# Designing a minibinder against an Actinomycetes oxidoreductase family protein

The target, an oxidoreductase family protein from Actinomycetes (possibly one domain of it): MAEPLLVDMAIHQFDLSRKLIGSEPVSVYCESYNPSWSWFDGNAAASAIFRFADSARFTFTGSWCAPGLETSWNSRWRASASGGTAVWDGDIPPVAELASGEALPAVVADDPEQIVGSLVEFVRAVRTGEPPQSEARSNLMSVVMVESAVRSAATGSRVQIADILEEARAEAISAETDDRILAVLRKG

The starting minibinder: MSRFARVYRYFDKFEFDLDNDDEEGVEEVLEEAEEFVEENDDDDDSSIYKFIFSFLLSLAKRKFKLR

Here is the predicted structure of the unmutated complex.
Amino acid sequence: MAEPLLVDMAIHQFDLSRKLIGSEPVSVYCESYNPSWSWFDGNAAASAIFRFADSARFTFTGSWCAPGLETSWNSRWRASASGGTAVWDGDIPPVAELASGEALPAVVADDPEQIVGSLVEFVRAVRTGEPPQSEARSNLMSVVMVESAVRSAATGSRVQIADILEEARAEAISAETDDRILAVLRKG
Amino acid sequence: MSRFARVYRYFDKFEFDLDNDDEEGVEEVLEEAEEFVEENDDDDDSSIYKFIFSFLLSLAKRKFKLR
């Protein structure tokens, strides 16, 4: 496998980024590589910069082979908006500071899932909008973030996510033989 | 058909069947997605395909009260 880190791990971070930001990605630039000391058969390190529809930026950096100072399985997170900044190192409760300079008390939770939920709620409190939600289409957007990052790493160019979606649709239509499925694909 | 084109096809058909209350259609897509995970899985990408299948299954369970 050429991109084990992006394909196997990054989907989780990419999915959470959409929840934290509350909008959808539109393009990505990604570089991936396999460090010379790596024991993986494919690229075990990657860095990606996503642009989102509301002008937000999400940056991702991952390495399975970094010697020392390992991050949590939940990753380390930093989110900033006009109202403040929050940081979560993945294991202990997140910390935050309002733009006023006031520090917010840490949320006490033992379960990483509860901690992730608290981070989402905090970022949402700093923002005013709800994310758009189409249940199946929303999950597809997290998968396309992975596919677009892989494409960007392979080509060395920034990739427009809409182009990846249309390419997939056109290929699916071209290869499909079931008339019921063709009717669905052609409507989209 | 490339891997992502197949994924796109699963989500698109699933969403259509869900919106039309077509439980049989939803079950067909889930069977195809599960087979895709089992037959085309390699050691490095299991997480993304399990993510896809688990998500689609949870949507179907909410809509049709499947067990």
């Amino acid at each position: 496998m050429a991109e084990p880190l992006l394909v196997d791990m990054a989907i989780h971070q990419f999915d959470l980024s959409r929840k934290l930001i509350g909008s959808e990605p539109v393009s990505v630039y990604c570089e991936s590589y396999n460090p010379s000391w790596s024991w993986f058969d494919g690229n075990a390190a990657a860095s990606a910069i996503f642009r989102f529809a509301d002008s937000a930026r999400f940056t991702f950096t991952g390495s399975w082979c970094a010697p020392g100072l390992e991050t949590s399985w939940n990753s380390r997170w930093r989110a900033s908006a006009s109202g403040g900044t929050a940081v979560w190192d993945g294991d202990i409760p997140p910390v935050a500071e309002l733009a006023s300079g006031e520090a917010l008390p840490a949320v006490v939770a033992d379960d990483p899932e509860q901690i992730v939920g608290s981070l989402v709620e905090f970022v949402r409190a700093v923002r005013t909008g709800e994310p758009p939600q189409s249940e199946a289409r929303s999950n597809l957007m997290s998968v396309v973030m992975v596919e677009s990052a892989v494409r960007s790493a392979a080509t060395g160019s920034r990739v427009q996510i809409a182009d990846i979606l249309e390419e997939a649709r056109a290929e699916a239509i071209s290869a499909e033989t079931d008339d019921r499925i063709l009717a669905v694909l052609r409507k989209g | 058909m490339s891997r992502f084109a197949r994924v796109y096809r699963y989500f698109d058909k699933f969403e259509f069947d869900l919106d039309n209350d077509d439980e049989e259609g939803v079950e067909e897509v889930l069977e195809e997605a599960e087979e895709f995970v089992e037959e085309n899985d390699d050691d490095d990408d299991s997480s993304i395909y399990k993510f896809i299948f688990s998500f689609l299954l949870s949507l179907a369970k909410r809509k049709f009260k499947l067990r």

All structures and binding outcomes here come from computation, with none measured in an experiment.

Round 1. V7I+E15F+F51Y came out ahead of the starting design in the prediction and became the baseline. On the binder's first helix, I7 settled against target V143, which valine had only grazed. F15 exchanged a hydrogen bond to target S134 for packing against A136 and R137. On the third helix, Y51 kept target I11 but lost phenylalanine's contacts with D15 and N139. The larger nonpolar side chains at 7 and 15 may have helped, though no substitution was tested alone.

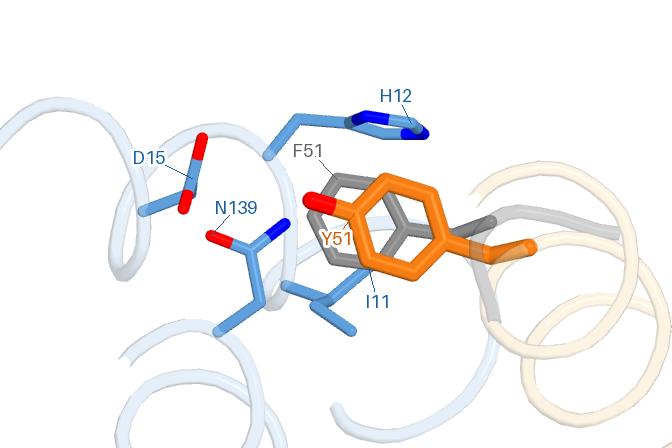
F51Y near target I11, H12, D15 and N139, with the old side chain gray, the new one orange and target residues blue. Throughout, dashed lines are the polar contacts of just the one model drawn; the description keeps to bonds found in a majority of the models.

Round 2. D12H+D17Y also finished ahead in the prediction, and both were kept. Binder D12 had rested on target L185, while histidine reached V184 as well. Y17 brushed target D178, R180 and I181, where aspartate had made no lasting contact. A ring plausibly suited the nonpolar V184 and L185 better than a carboxylate did.

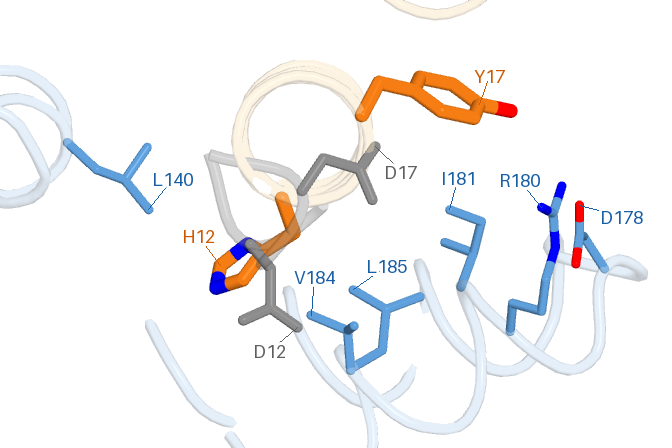
D12H and D17Y with target D178, R180, I181, V184 and L185.

Round 3. The prediction put F11N+L18F+I48L+I52M ahead, making it the new baseline. Binder N11 gave up phenylalanine's contact with target R137, kept L140 and hydrogen-bonded to S138. On the third helix, L48 traded target V143 for I11, and M52 moved from V143 to N139 and L140. Position 18 stayed off the target. The new hydrogen bond and the repacking could each have contributed.

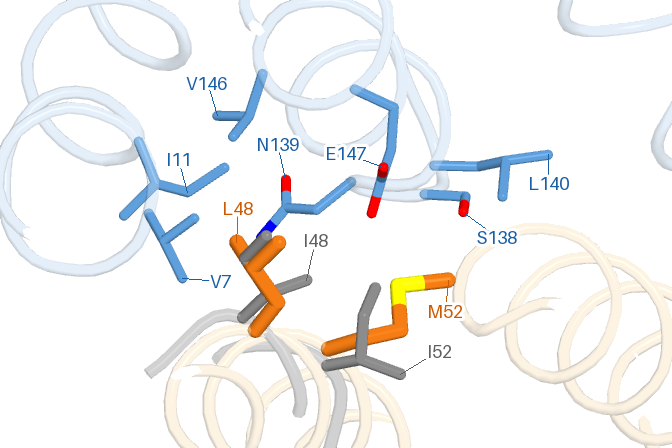
I48L and I52M among target V7, I11, N139, L140 and V146.

Round 4. A5N+M52L fell behind in the prediction and was dropped. Binder N5 kept alanine's contacts with target A168 and E171 and hydrogen-bonded to E171, but binder S2 lost its own bonds to that glutamate. L52 held target N139 without reaching L140. Asparagine may have displaced S2, or leucine may have lacked methionine's reach.

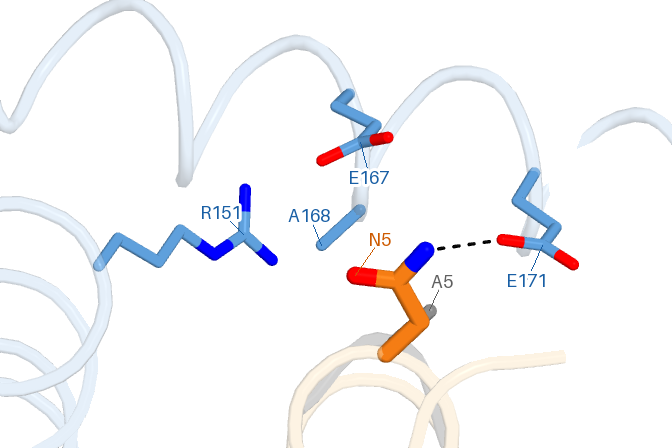
A5N beside target A168 and E171.

Round 5. With S2T+F4Y+F15L+D44P, the design landed far behind in the prediction. Binder F4 had nestled among target L140, V143, V144, E147, I164, L165 and A168. Tyrosine retained only V143 and E147, hydrogen-bonding to the latter, which suggests that its hydroxyl fitted poorly in this largely nonpolar pocket. L15 merely grazed target R137 and lost S138, and P44 lost aspartate's hydrogen bond and packing with target M1. T2 preserved serine's bonds to target E171.

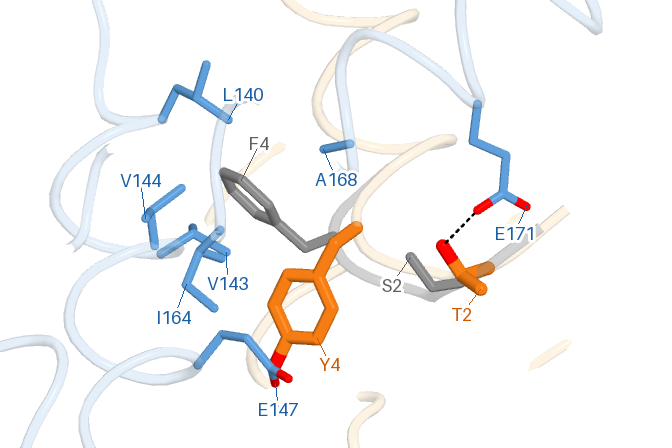
F4Y and S2T with target L140, V143, V144, E147, I164, A168 and E171.

Round 6. M1R+S2R+D44K came out far behind, and the prediction could not place the binder reliably. In the baseline, binder M1 lay against target E171 and A175, S2 hydrogen-bonded to E171, and D44 bonded to the backbone of target M1. Long, positive side chains may have disrupted these contacts, but without a trustworthy pose the cause remained unclear.

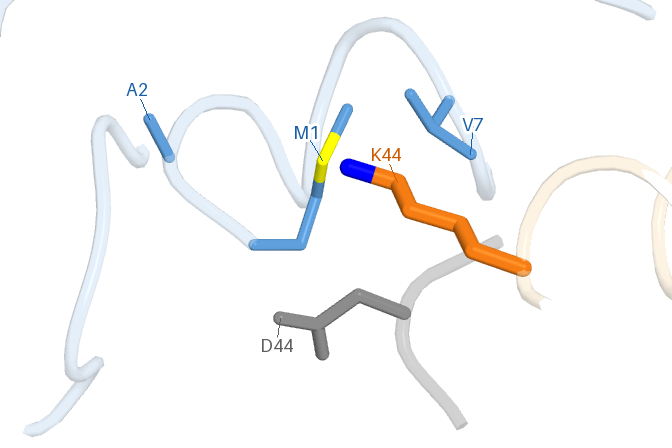
D44K near target M1, A2 and V7, with the variant laid onto the baseline's pose.

Round 7. F4Y+F16N+D19V trailed the baseline by a wide margin in the prediction. Binder Y4 again held only target V143 and E147. N16 kept target V184 but lost phenylalanine's packing on R180 and I181, and V19 could not replace aspartate's salt bridge to target R137. Each substitution removed contacts, so all were plausible contributors.

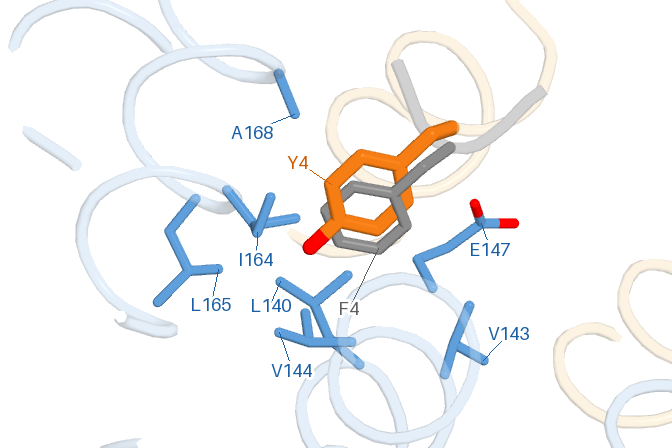
F4Y among target L140, V143, V144, E147, I164, L165 and A168.

Round 8. M1L+R3K+F15H+Y51V ended far behind in the prediction, with no dependable pose. The baseline had used binder M1 to touch target E171 and A175, R3 for a salt bridge to E147, and F15 to cover R137 and S138. Its Y51 by now packed on target I11 and H12 and hydrogen-bonded to D15 and N139. Valine has neither that reach nor a hydroxyl, though its share of the loss could not be separated.

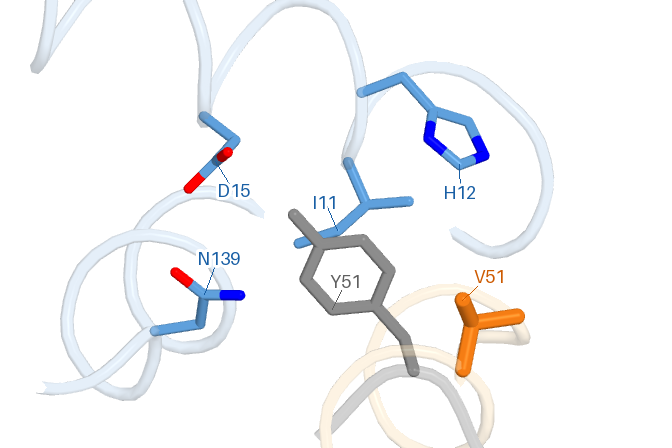
Y51V near target I11, H12, D15 and N139, with the variant laid onto the baseline's pose.

Round 9. The prediction left R3F+F4Y+F15M+Y51N far behind. Binder F3 lost the salt bridge to target E147. Y4 kept more of the pocket this time but still missed target L140 and L165. M15 preserved phenylalanine's contacts, while N51 held target I11 and hydrogen-bonded to N139 but lost H12 and D15. Neighboring binder M52 also came away from the target, so the setback may have reflected looser packing on both helices.

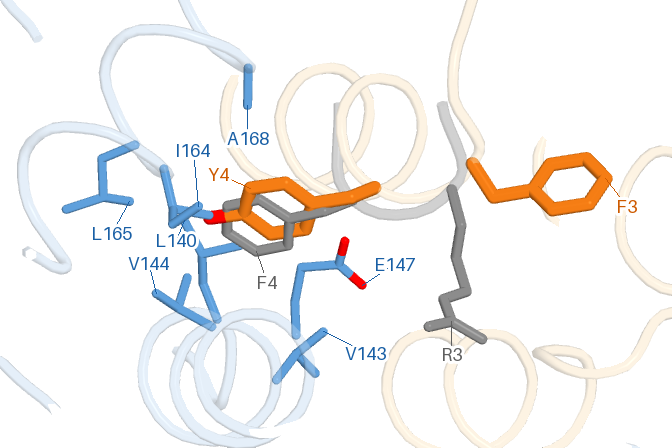
F4Y and R3F with target L140, V143, V144, E147, I164, L165 and A168.

Round 10. Y8R+D19N+F55R came out well behind in the prediction, by a large margin. Binder Y8 had spanned target L140, L165, A168, R169 and L185. Arginine hydrogen-bonded to the L165 backbone but lost the packing on L165 and L185. N19 forfeited the salt bridge to target R137, and R55 gained one to target D15 while leaving R137 and S138. The new polar contacts apparently did not make up for what was lost.

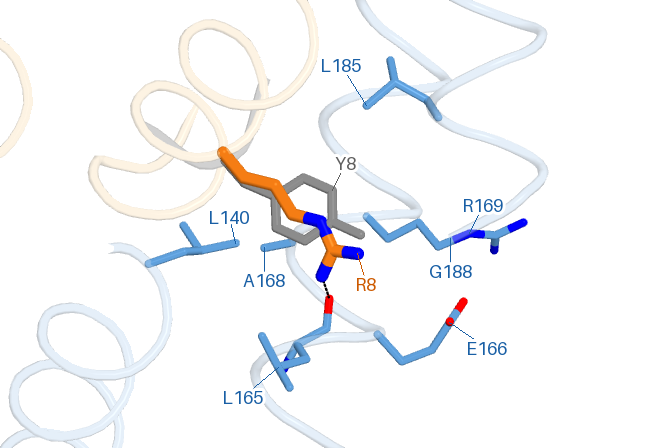
Y8R among target L140, L165, A168, R169 and L185.

Round 11. R9L+F16E came out about level in the prediction, so the baseline stood. Binder L9 kept target A172 and exchanged a salt bridge to E176 for packing on L185. E16 retained phenylalanine's contacts with target R180, I181 and V184 and added a salt bridge to R180. Either both positions were tolerant or the gains and losses canceled.

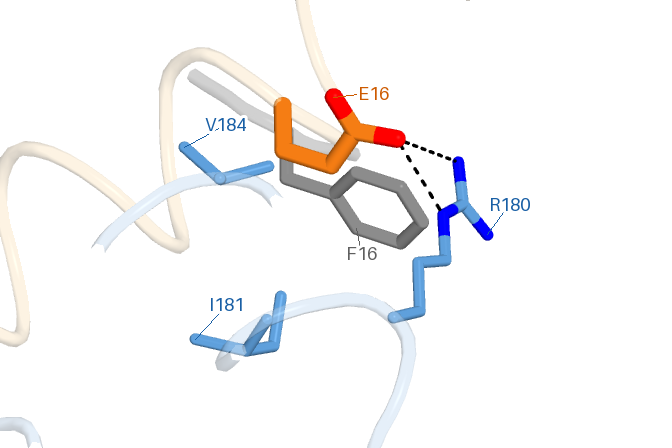
F16E against target R180, I181 and V184.

Round 12. Y10L+K65G moved ahead in the prediction and was carried forward. Neither binder position, on the first helix or in the tail, made steady contact with the target before or after. Elsewhere, binder R3 packed on target E147, Y17 hydrogen-bonded to R180, and L48 regained V143. Any effect was presumably indirect, and the contacts did not reveal how it arose.

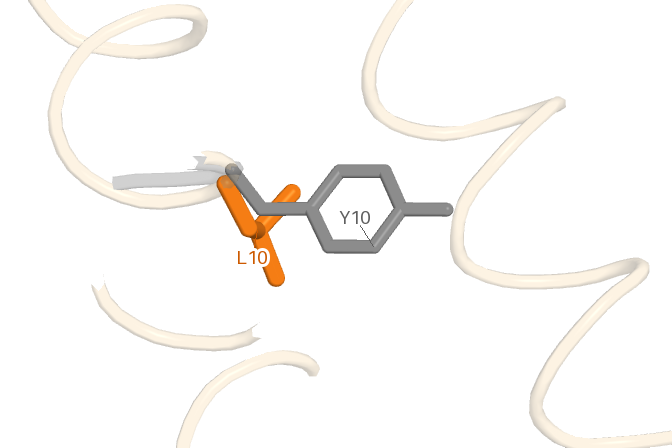
Y10L, with no target residue close enough to be drawn.

Round 13. Y8D+H12F+Y51L dropped far behind the new baseline in the prediction. The binder shifted on the target, and its D8 kept target L140 and A168 but lost L165, R169 and L185. L51 lost tyrosine's packing on target I11, N139 and V143, along with the hydrogen bond to N139. F12 added target I181 to histidine's contacts. Removing the tyrosines seemed the likelier source of the loss.

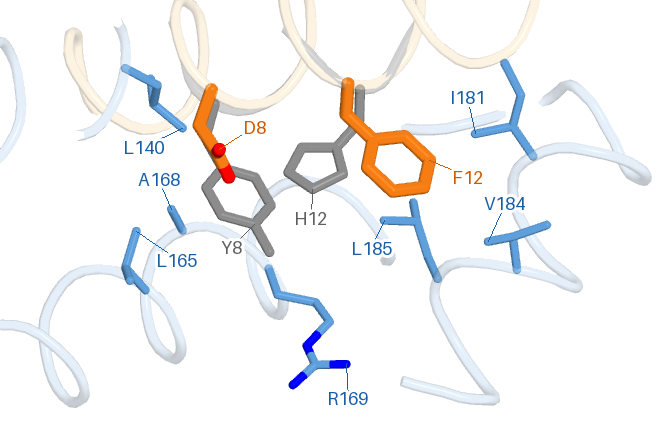
Y8D and H12F with target L140, L165, A168, R169, I181, V184 and L185.

Round 14. R9Q+D43E roughly tied with the baseline in the prediction and was not adopted. Binder Q9 stayed on target A172 and replaced the salt bridge to E176 with a hydrogen bond. Loop position 43 remained off the target. Together with round 11, this suggested that position 9 did not need a positive charge.

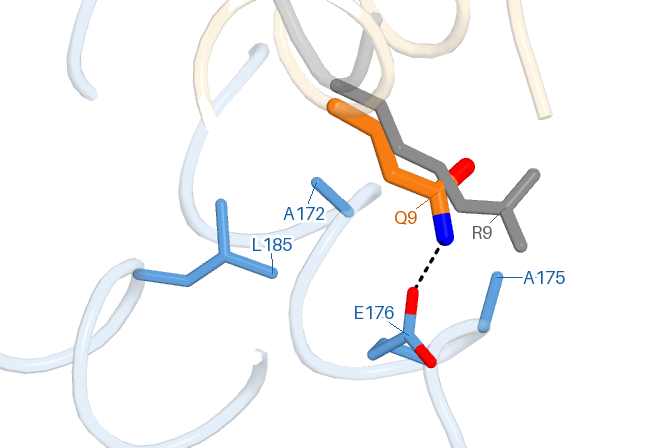
R9Q near target A172, A175, E176 and L185.

Round 15. S47V+L59E left the prediction about even, and the baseline was retained. On the binder's third helix, V47 swapped serine's hydrogen bond to target D8 for packing on target V7. E59 gave up only leucine's faint contact with target R137, so there was probably little to lose there.

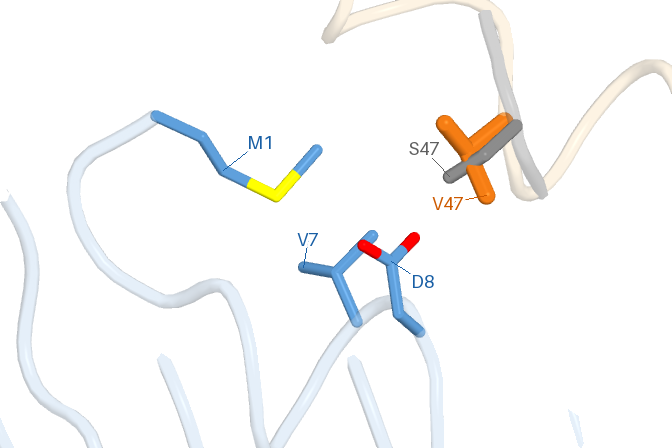
S47V beside target M1, V7 and D8.

Round 16. F36L+S47V came out neither clearly ahead nor behind in the prediction and was set aside. Position 36, on the binder's second helix, had no steady target contact with either side chain. V47 again lost the hydrogen bond, this time packing on target V7 and D8. Position 47 seemed to accept either kind of contact.

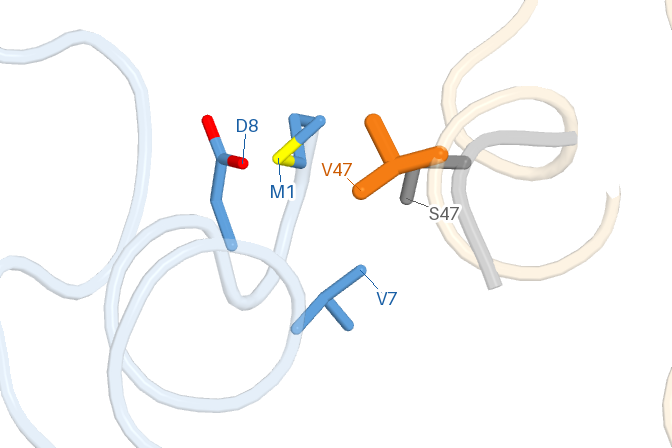
S47V with target M1, V7 and D8.

The best design overall came from round 12 and carried V7I+Y10L+F11N+D12H+E15F+D17Y+I48L+F51Y+I52M+K65G. It finished far ahead of the start in the prediction, with a confidently modelled interface.

Its sequence: MSRFARIYRLNHKFFFYFDNDDEEGVEEVLEEAEEFVEENDDDDDSSLYKYMFSFLLSLAKRKFGLR

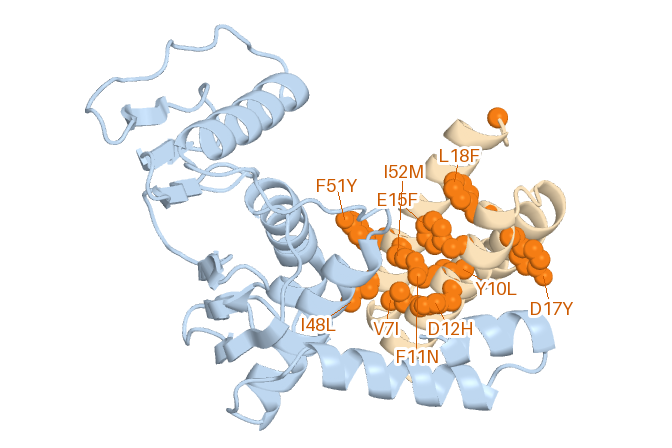
The whole final complex, with the target pale blue, the binder pale orange and side chains that differ from the start as orange spheres.

For this target, the predictions favored aromatic packing from the binder's first and third helices. Binder F4 filled the pocket around target L140, V143, V144 and I164, and Y8 bridged L140, L165 and L185. Y51 combined packing on target I11 with a hydrogen bond to N139, while F15 and F55 covered R137 and S138. Nonpolar binder I7, L48 and M52 filled in around target L140, V143 and V146, and H12 lay on V184 and L185.

The favored designs also had polar partners: binder S2 for target E171, R3 for E147, N11 for S138, Y17 for R180 and D19 for R137. Binder positions 9 and 47 looked flexible, and 16 accepted glutamate.

The predictions argued against tyrosine at binder position 4, charge at 8, smaller side chains at 51, and replacing F15 or D19. Those substitutions always arrived with others, so they are recurring warning signs rather than isolated causes.